Interviewer: The target is 50S ribosomal protein L29 from a Terriglobia bacterium, possibly just one domain of it: MPKRHRHPLTKHLRIIRQSLTAIDRSLGRVVALTNRAVRGASADRGPQKRKLKLSPKRRAELKLQGQYMGYVRRLKPRQKAQVKALRMEKGVRAAIEIARRMAKA

The starting binder is a nanobody, numbered sequentially along its chain: QVQLVESGGGLVQPGGSLRLSCAASRSISDFLSVGWYRQAPGKERESVASHFIMDYINYADSVKGRFTISRDNAKNTVYLQMNSLKPEDTAVYYCTTKDPDDKGRSWGQGTQVTVSS

Co-folded model of the target and the binder:
């Protein structure tokens, strides 16, 4: 559980949660279009006083993070360490490509 | 700790070729990267070629097309084939490795490459 003082991890977890909320909202629109009888006029109060739309840049970043985690979780511990270090050195795109190759081998 | 021993340096004429070798004291497949740096007199040490895991290779722009890094995991050896050498390539060449746990780089003692008429 979180420590008494806020850590940088708490900020990152909040960002991840925000991203997942945006994805969930998109899925909810699809469901709403197919299930029109459910919706009253409870036109959502949306997030209070804030915009919910993801920018194209932020959406791309989430896609990259998802790809990265998807391949990395399949790797053995030594391979994970190598790919994580590669990400820090050469960025997430290089790390995804290498993780993908390792996961298929 | 890893020990790295370079060899293959020397004096060569412009347009000539040299092949550098670097023998490592342990398996080179354990590293994030193996590679070559060089340092010319009065300049900072610079990356020349890096061989990351899964054949992910980077070269400095100044050597692309002329230098080729390769490795032989069975021999724990890293190579740098240097073709079309120029006087600007004159430097001490260092073999280097980087651990994936972010403990920094290990370095060899260096081998001198001199390109001169």
């Amino acid at each position: 559980m979180p420590k008494r003082h806020r850590h940088p991890l708490t900020k990152h977890l909040r960002i991840i949660r925000q991203s997942l909320t945006a994805i969930d909202r998109s899925l909810g629109r699809v469901v709403a279009l197919t299930n029109r009888a459910v919706r009253g006029a409870s036109a959502d109060r949306g997030p209070q006083k804030r915009k919910l739309k993801l920018s194209p840049k932020r959406r791309a970043e989430l896609k990259l993070q998802g790809q990265y985690m998807g391949y990395v979780r399949r790797l053995k511990p030594r391979q994970k360490a190598q790919v994580k270090a590669l990400r820090m050195e050469k960025g997430v795109r290089a790390a995804i490509e290498i993780a993908r190759r390792m996961a298929k081998a | 700790q890893v020990q790295l021993v370079e060899s293959g340096g020397g004096l060569v004429q412009p347009g000539g070729s040299l092949r550098l070798s670097c023998a490592a004291s342990r398996s080179i497949s354990d590293f994030l990267s193996v590679g070559w740096y060089r340092q010319a007199p009065g300049k900072e040490r610079e990356s020349v070629a890096s061989h990351f895991i899964m054949d992910y290779i980077n070269y400095a722009d100044s050597v692309k097309g002329r230098f080729t890094i390769s490795r032989d995991n069975a021999k724990n050896t890293v190579y740098l084939q240097m073709n079309s050498l120029k006087p600007e390539d004159t430097a001490v060449y260092y073999c280097t490795t980087k651990d994936p746990d972010d403990k920094g780089r290990s370095w060899g003692q260096g081998t001198q490459v001199t390109v001169s008429s």

Where do they meet?

Designer: On a helical surface of the target, where hydrophobic A81, A85, L86, M88, A94, I98 and M102 lie among polar Q82 and charged R78, E89, K90 and R101. All structures and binding effects here are computed predictions, not measurements. Each mutant is compared with the baseline, the best design so far.

Interviewer: Take Y56N with N58Y, in the binder's CDR2.

Designer: Y56 rests against the target's L86, K90, A94 and I98, and N58 hydrogen-bonds to K90. Predicted binding is weaker for the pair. The mutant has no reliable placement on the target. Putting a polar residue over a hydrophobic patch could be the cost, as could replacing K90's partner.

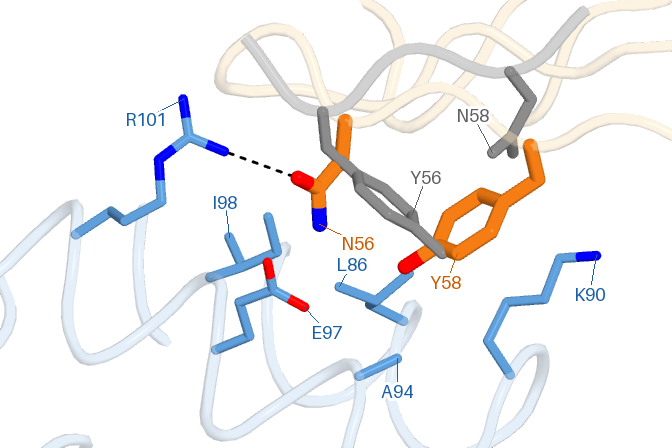
Y56N and N58Y near the target's L86, K90, A94 and I98, with old side chains gray, new ones orange and target residues blue. The close-ups each come from a single predicted structure, whose polar contacts are dashed; the discussion ignores those that don't recur across predictions.

Interviewer: What about Y56G alone?

Designer: That removes the side chain covering the same patch, and predicted affinity decreases. Again the binding position is uncertain. Glycine probably leaves L86 and I98 exposed, and it may loosen the loop.

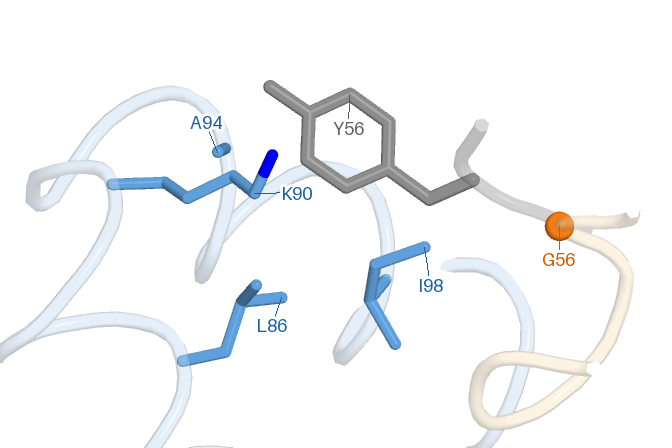
Y56G with the target's L86, K90, A94 and I98.

Interviewer: And F31H, in CDR1?

Designer: F31 hydrogen-bonds to the target's Q82 through the backbone. Predicted binding is about the same, so the baseline stays. Histidine makes no lasting contact, but the binder's D30 picks up a backbone hydrogen bond to Q82 and leans on R78, which may compensate.

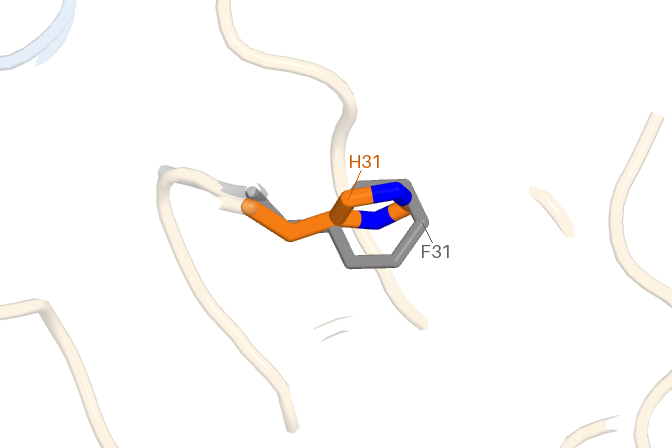
F31H, with no target residue close enough to be drawn.

Interviewer: How does Y56F fare?

Designer: It keeps the ring that lies on L86, K90, A94 and I98, dropping only the hydroxyl. The substitution is predicted to weaken binding. No dependable pose emerges, so the contacts cannot say why. Evidently a hydrophobic ring is not sufficient here.

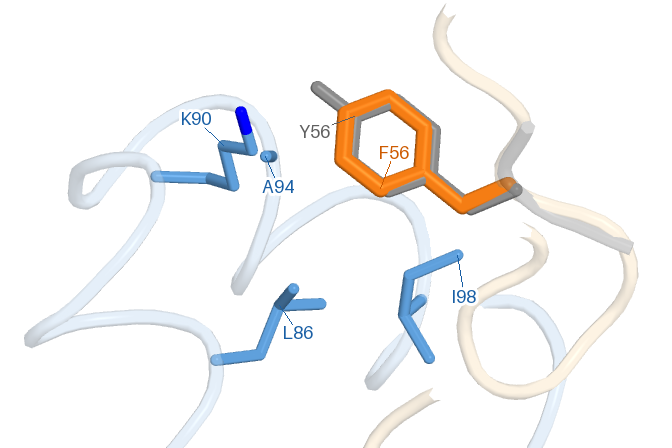
Y56F beside the target's L86, K90, A94 and I98.

Interviewer: Suppose S29G is combined with P100R.

Designer: S29 in CDR1 has a backbone hydrogen bond to Q82, and P100 in CDR3 sits against A81 and Q82. Predicted affinity hardly moves, and neither is kept. The pose shifts, with G29 out of steady contact and R100 only grazing Q82. CDR1 also loses its links from D30 to R78, F31 to Q82 and L32 to A85. Meanwhile in CDR2, F52 reaches I98, I53 reaches L86 and D55 gains a backbone hydrogen bond to R101. The gains and losses seem to cancel.

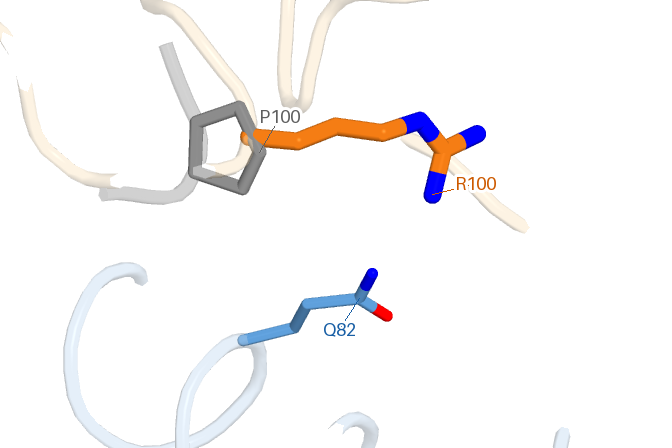
P100R near the target's Q82, with the old binder laid onto the new pose.

Interviewer: What happens with K103M?

Designer: K103, in CDR3, has no consistent contact with the target. Predicted binding is much stronger, and this mutant becomes the baseline. Methionine settles against the target's A85 and M88. The likely reason is that it is about as long and flexible as lysine, but can cover these nonpolar side chains without burying a charge.

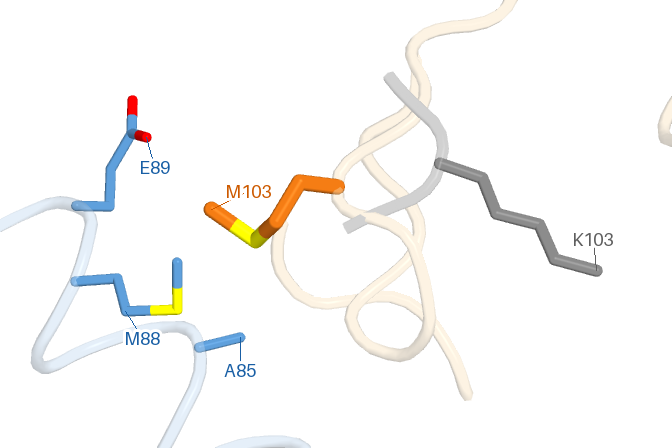
K103M with the target's A85, M88 and E89.

Interviewer: What does Y56L do on that baseline?

Designer: It replaces the tyrosine over L86, K90, A94 and I98 with a smaller, branched side chain. This is expected to enhance affinity, and it is carried forward. Leucine's steady contact is with K90, while the binder's I53 gains L86 and its K98 stops packing against E89. Perhaps a compact aliphatic group lets the loop settle while still covering the hydrocarbon stem of K90. The contacts alone don't explain the gain, and the earlier substitutions here lacked M103, so comparisons with them are loose.

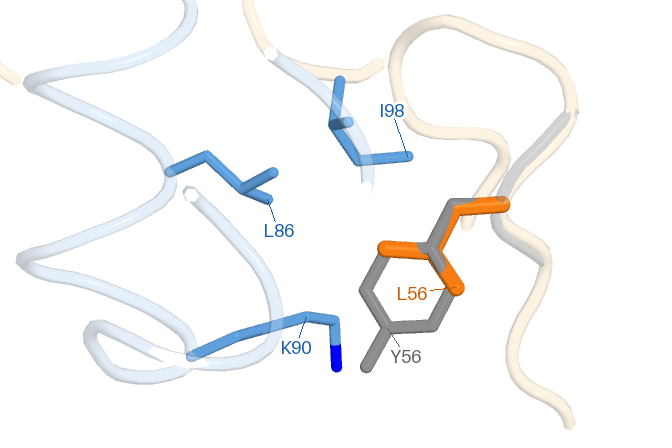
Y56L with the target's L86, K90 and I98, the old binder laid onto the new pose.

Interviewer: Consider F52W together with R105Y.

Designer: F52 in CDR2 lies across L86, E89 and K90. R105 in CDR3, bridged to E89 in the starting design, has no stable contact in this baseline. The pair is predicted to be very harmful. Tryptophan touches the same residues, and Y105 finds no partner. The binder's N58 loses its bond to K90 and M103 trades M88 for E89, although D30 gains a backbone hydrogen bond to R78. The bulkier ring may displace its neighbors, or losing a positive charge near E89 may matter. This mutant cannot separate the two.

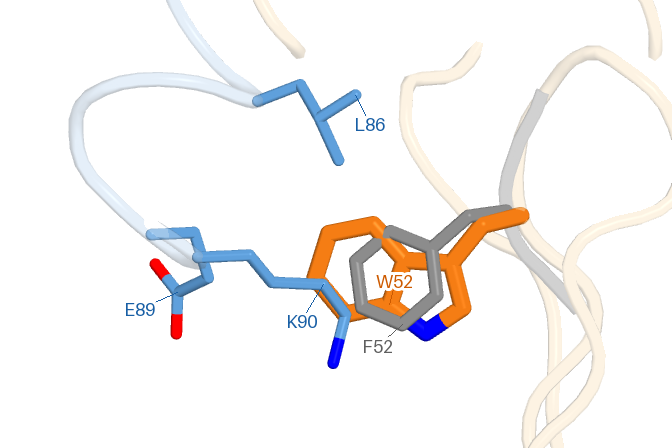
F52W against the target's L86, E89 and K90.

Interviewer: And R26P?

Designer: R26 is in CDR1 and doesn't engage the target steadily. Predicted affinity decreases. Proline doesn't engage it either, so contacts offer no explanation, though its rigid backbone might alter the loop's shape.

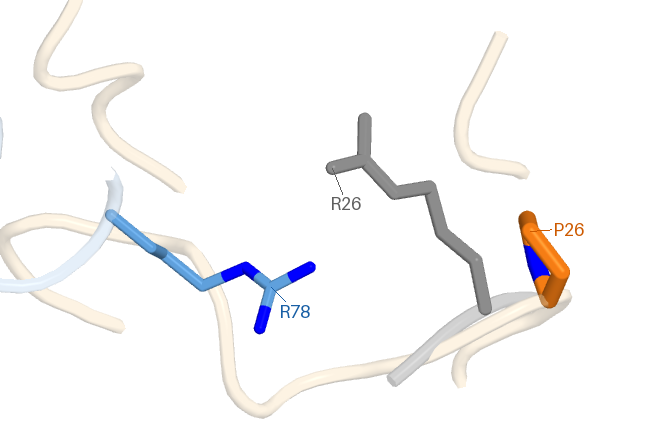
R26P with the target's R78.

Interviewer: How about S29N with G104R?

Designer: S29 has its backbone hydrogen bond to Q82, while G104 in CDR3 holds nothing on the target. Together they are predicted to be harmless, with no gain to carry forward. N29 keeps the bond, as suits an interaction made through the backbone, and R104 forms no regular contact.

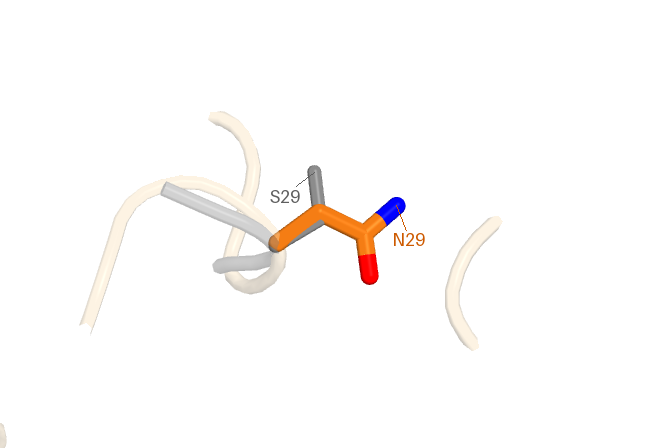
S29N, with no target residue near enough to be drawn.

Interviewer: And G104S by itself?

Designer: This gives the same uninvolved glycine a small polar side chain. Predicted binding is essentially unchanged, and glycine stays. Serine also lacks a steady partner, suggesting that this position contributes little to the interface.

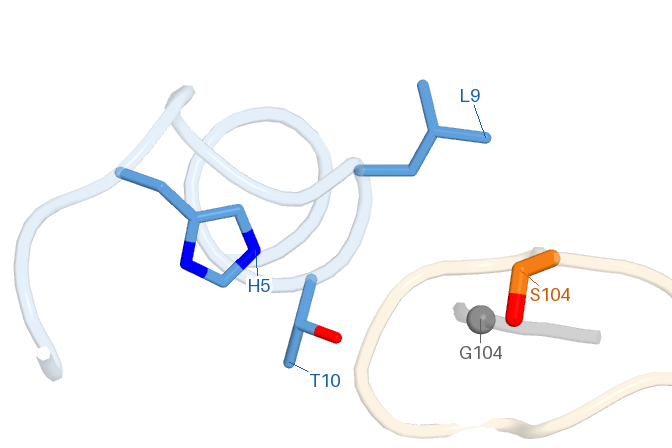
G104S with the target's H5, L9 and T10.

Interviewer: What does L56M bring?

Designer: L56 leans on the target's K90. Affinity is expected to stay level, so leucine remains. Methionine makes the same contact, and either aliphatic side chain appears able to lie along the lysine's stem.

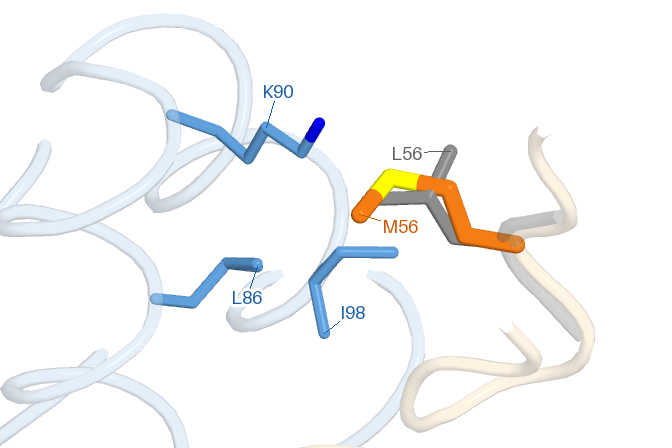
L56M near the target's L86, K90 and I98.

Interviewer: What about M54D, in CDR2?

Designer: M54 nestles against the target's I98, R101 and M102, with a backbone hydrogen bond to R101. The substitution is predicted to weaken binding sharply. Aspartate touches L86 and I98, and forms no salt bridge with R101. Elsewhere I53 loses M102, N58 loses K90 and M103 loses M88. A short, charged group probably suits this greasy patch poorly, despite the nearby arginine, and the disturbance spreads.

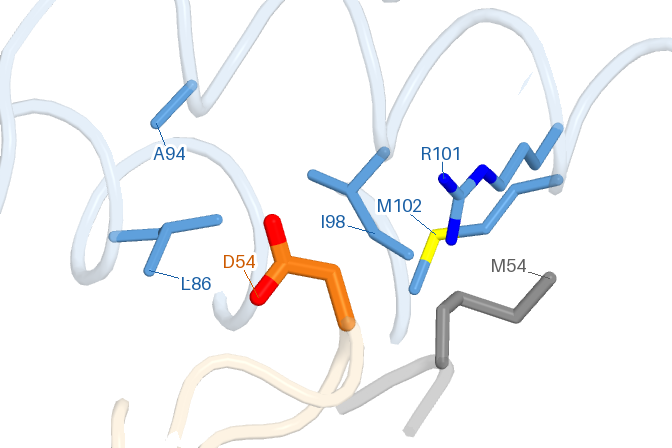
M54D among the target's L86, A94, I98, R101 and M102.

Interviewer: Take N58D with P100V.

Designer: N58 hydrogen-bonds to K90, and P100 now touches only Q82. Predicted affinity increases, making this the new baseline. D58 forms a salt bridge with K90, and V100 fits against R78, A81 and Q82. The binder's L32 and K98 gain packing with E89, and L56 with I98. In exchange, S29 and F31 lose their backbone bonds to Q82, and I53 loses M102. Both the charge pairing and valine's broader coverage are plausible contributors, but neither is tested alone.

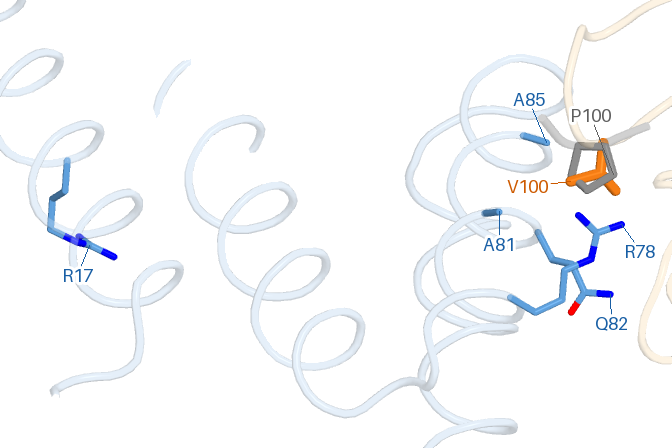
P100V with the target's R78, A81, Q82 and A85.

Interviewer: How does F52Q turn out?

Designer: It replaces the ring spanning L86, E89 and K90 with a polar amide. Predicted binding is far weaker, and the binder no longer has a trustworthy pose. Phenylalanine likely supplies a broad nonpolar face for L86 and the stems of the charged residues, which glutamine cannot match.

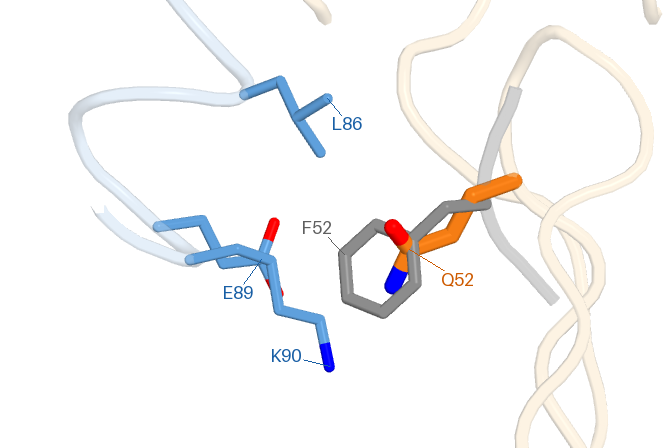
F52Q beside the target's L86, E89 and K90.

Interviewer: And M103Y?

Designer: In this baseline M103 contacts A85, M88 and E89. The substitution is predicted to be neutral, so methionine stays. Tyrosine retains only A85. Covering that alanine with an uncharged side chain may be much of what this position offers.

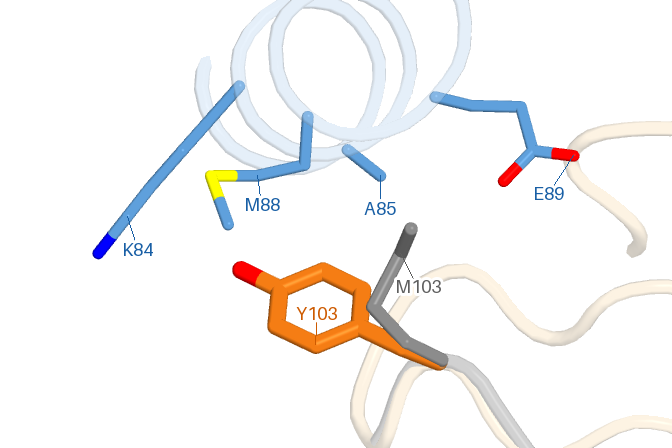
M103Y with the target's K84, A85, M88 and E89.

Interviewer: Which design is best overall?

Designer: The one carrying Y56L, N58D, P100V and K103M. Its modelled interface is confident, and its predicted binding is far stronger than the starting design's. Its sequence is: QVQLVESGGGLVQPGGSLRLSCAASRSISDFLSVGWYRQAPGKERESVASHFIMDLIDYADSVKGRFTISRDNAKNTVYLQMNSLKPEDTAVYYCTTKDVDDMGRSWGQGTQVTVSS

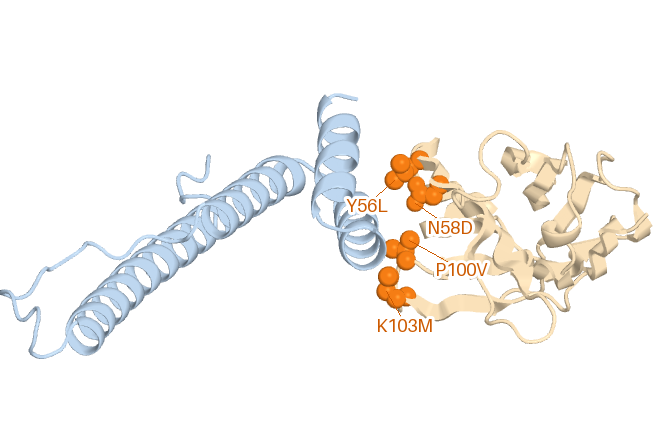
The whole final complex, with the target pale blue, the binder pale orange and side chains that differ from the start as orange spheres.

Interviewer: So what does this target want from a binder?

Designer: The predictions favor nonpolar coverage of its helices, flanked by matched charges. In CDR2, that means phenylalanine at 52 over L86, E89 and K90, I53 against Q82 and I98, and methionine at 54 over I98, R101 and M102. Position 56 does best with leucine or methionine beside K90. From CDR1, L32 covers A85 and L86. In CDR3, methionine or tyrosine at 103 covers A85, and valine at 100 meets R78, A81 and Q82.

Around that core, the binder's D58 pairs with the target's K90, D101 with R78, and K98 and R105 with E89, though the support for D58 and V100 is joint. Positions 29, 31 and 104 tolerate the substitutions tried.

The predictions argue against glutamine at 52, aspartate at 54, glycine or phenylalanine at 56 and proline at 26, and against the combinations Y56N with N58Y and F52W with R105Y. Above all, they favor placing charges where they can find a partner and keeping them off the hydrophobic patches.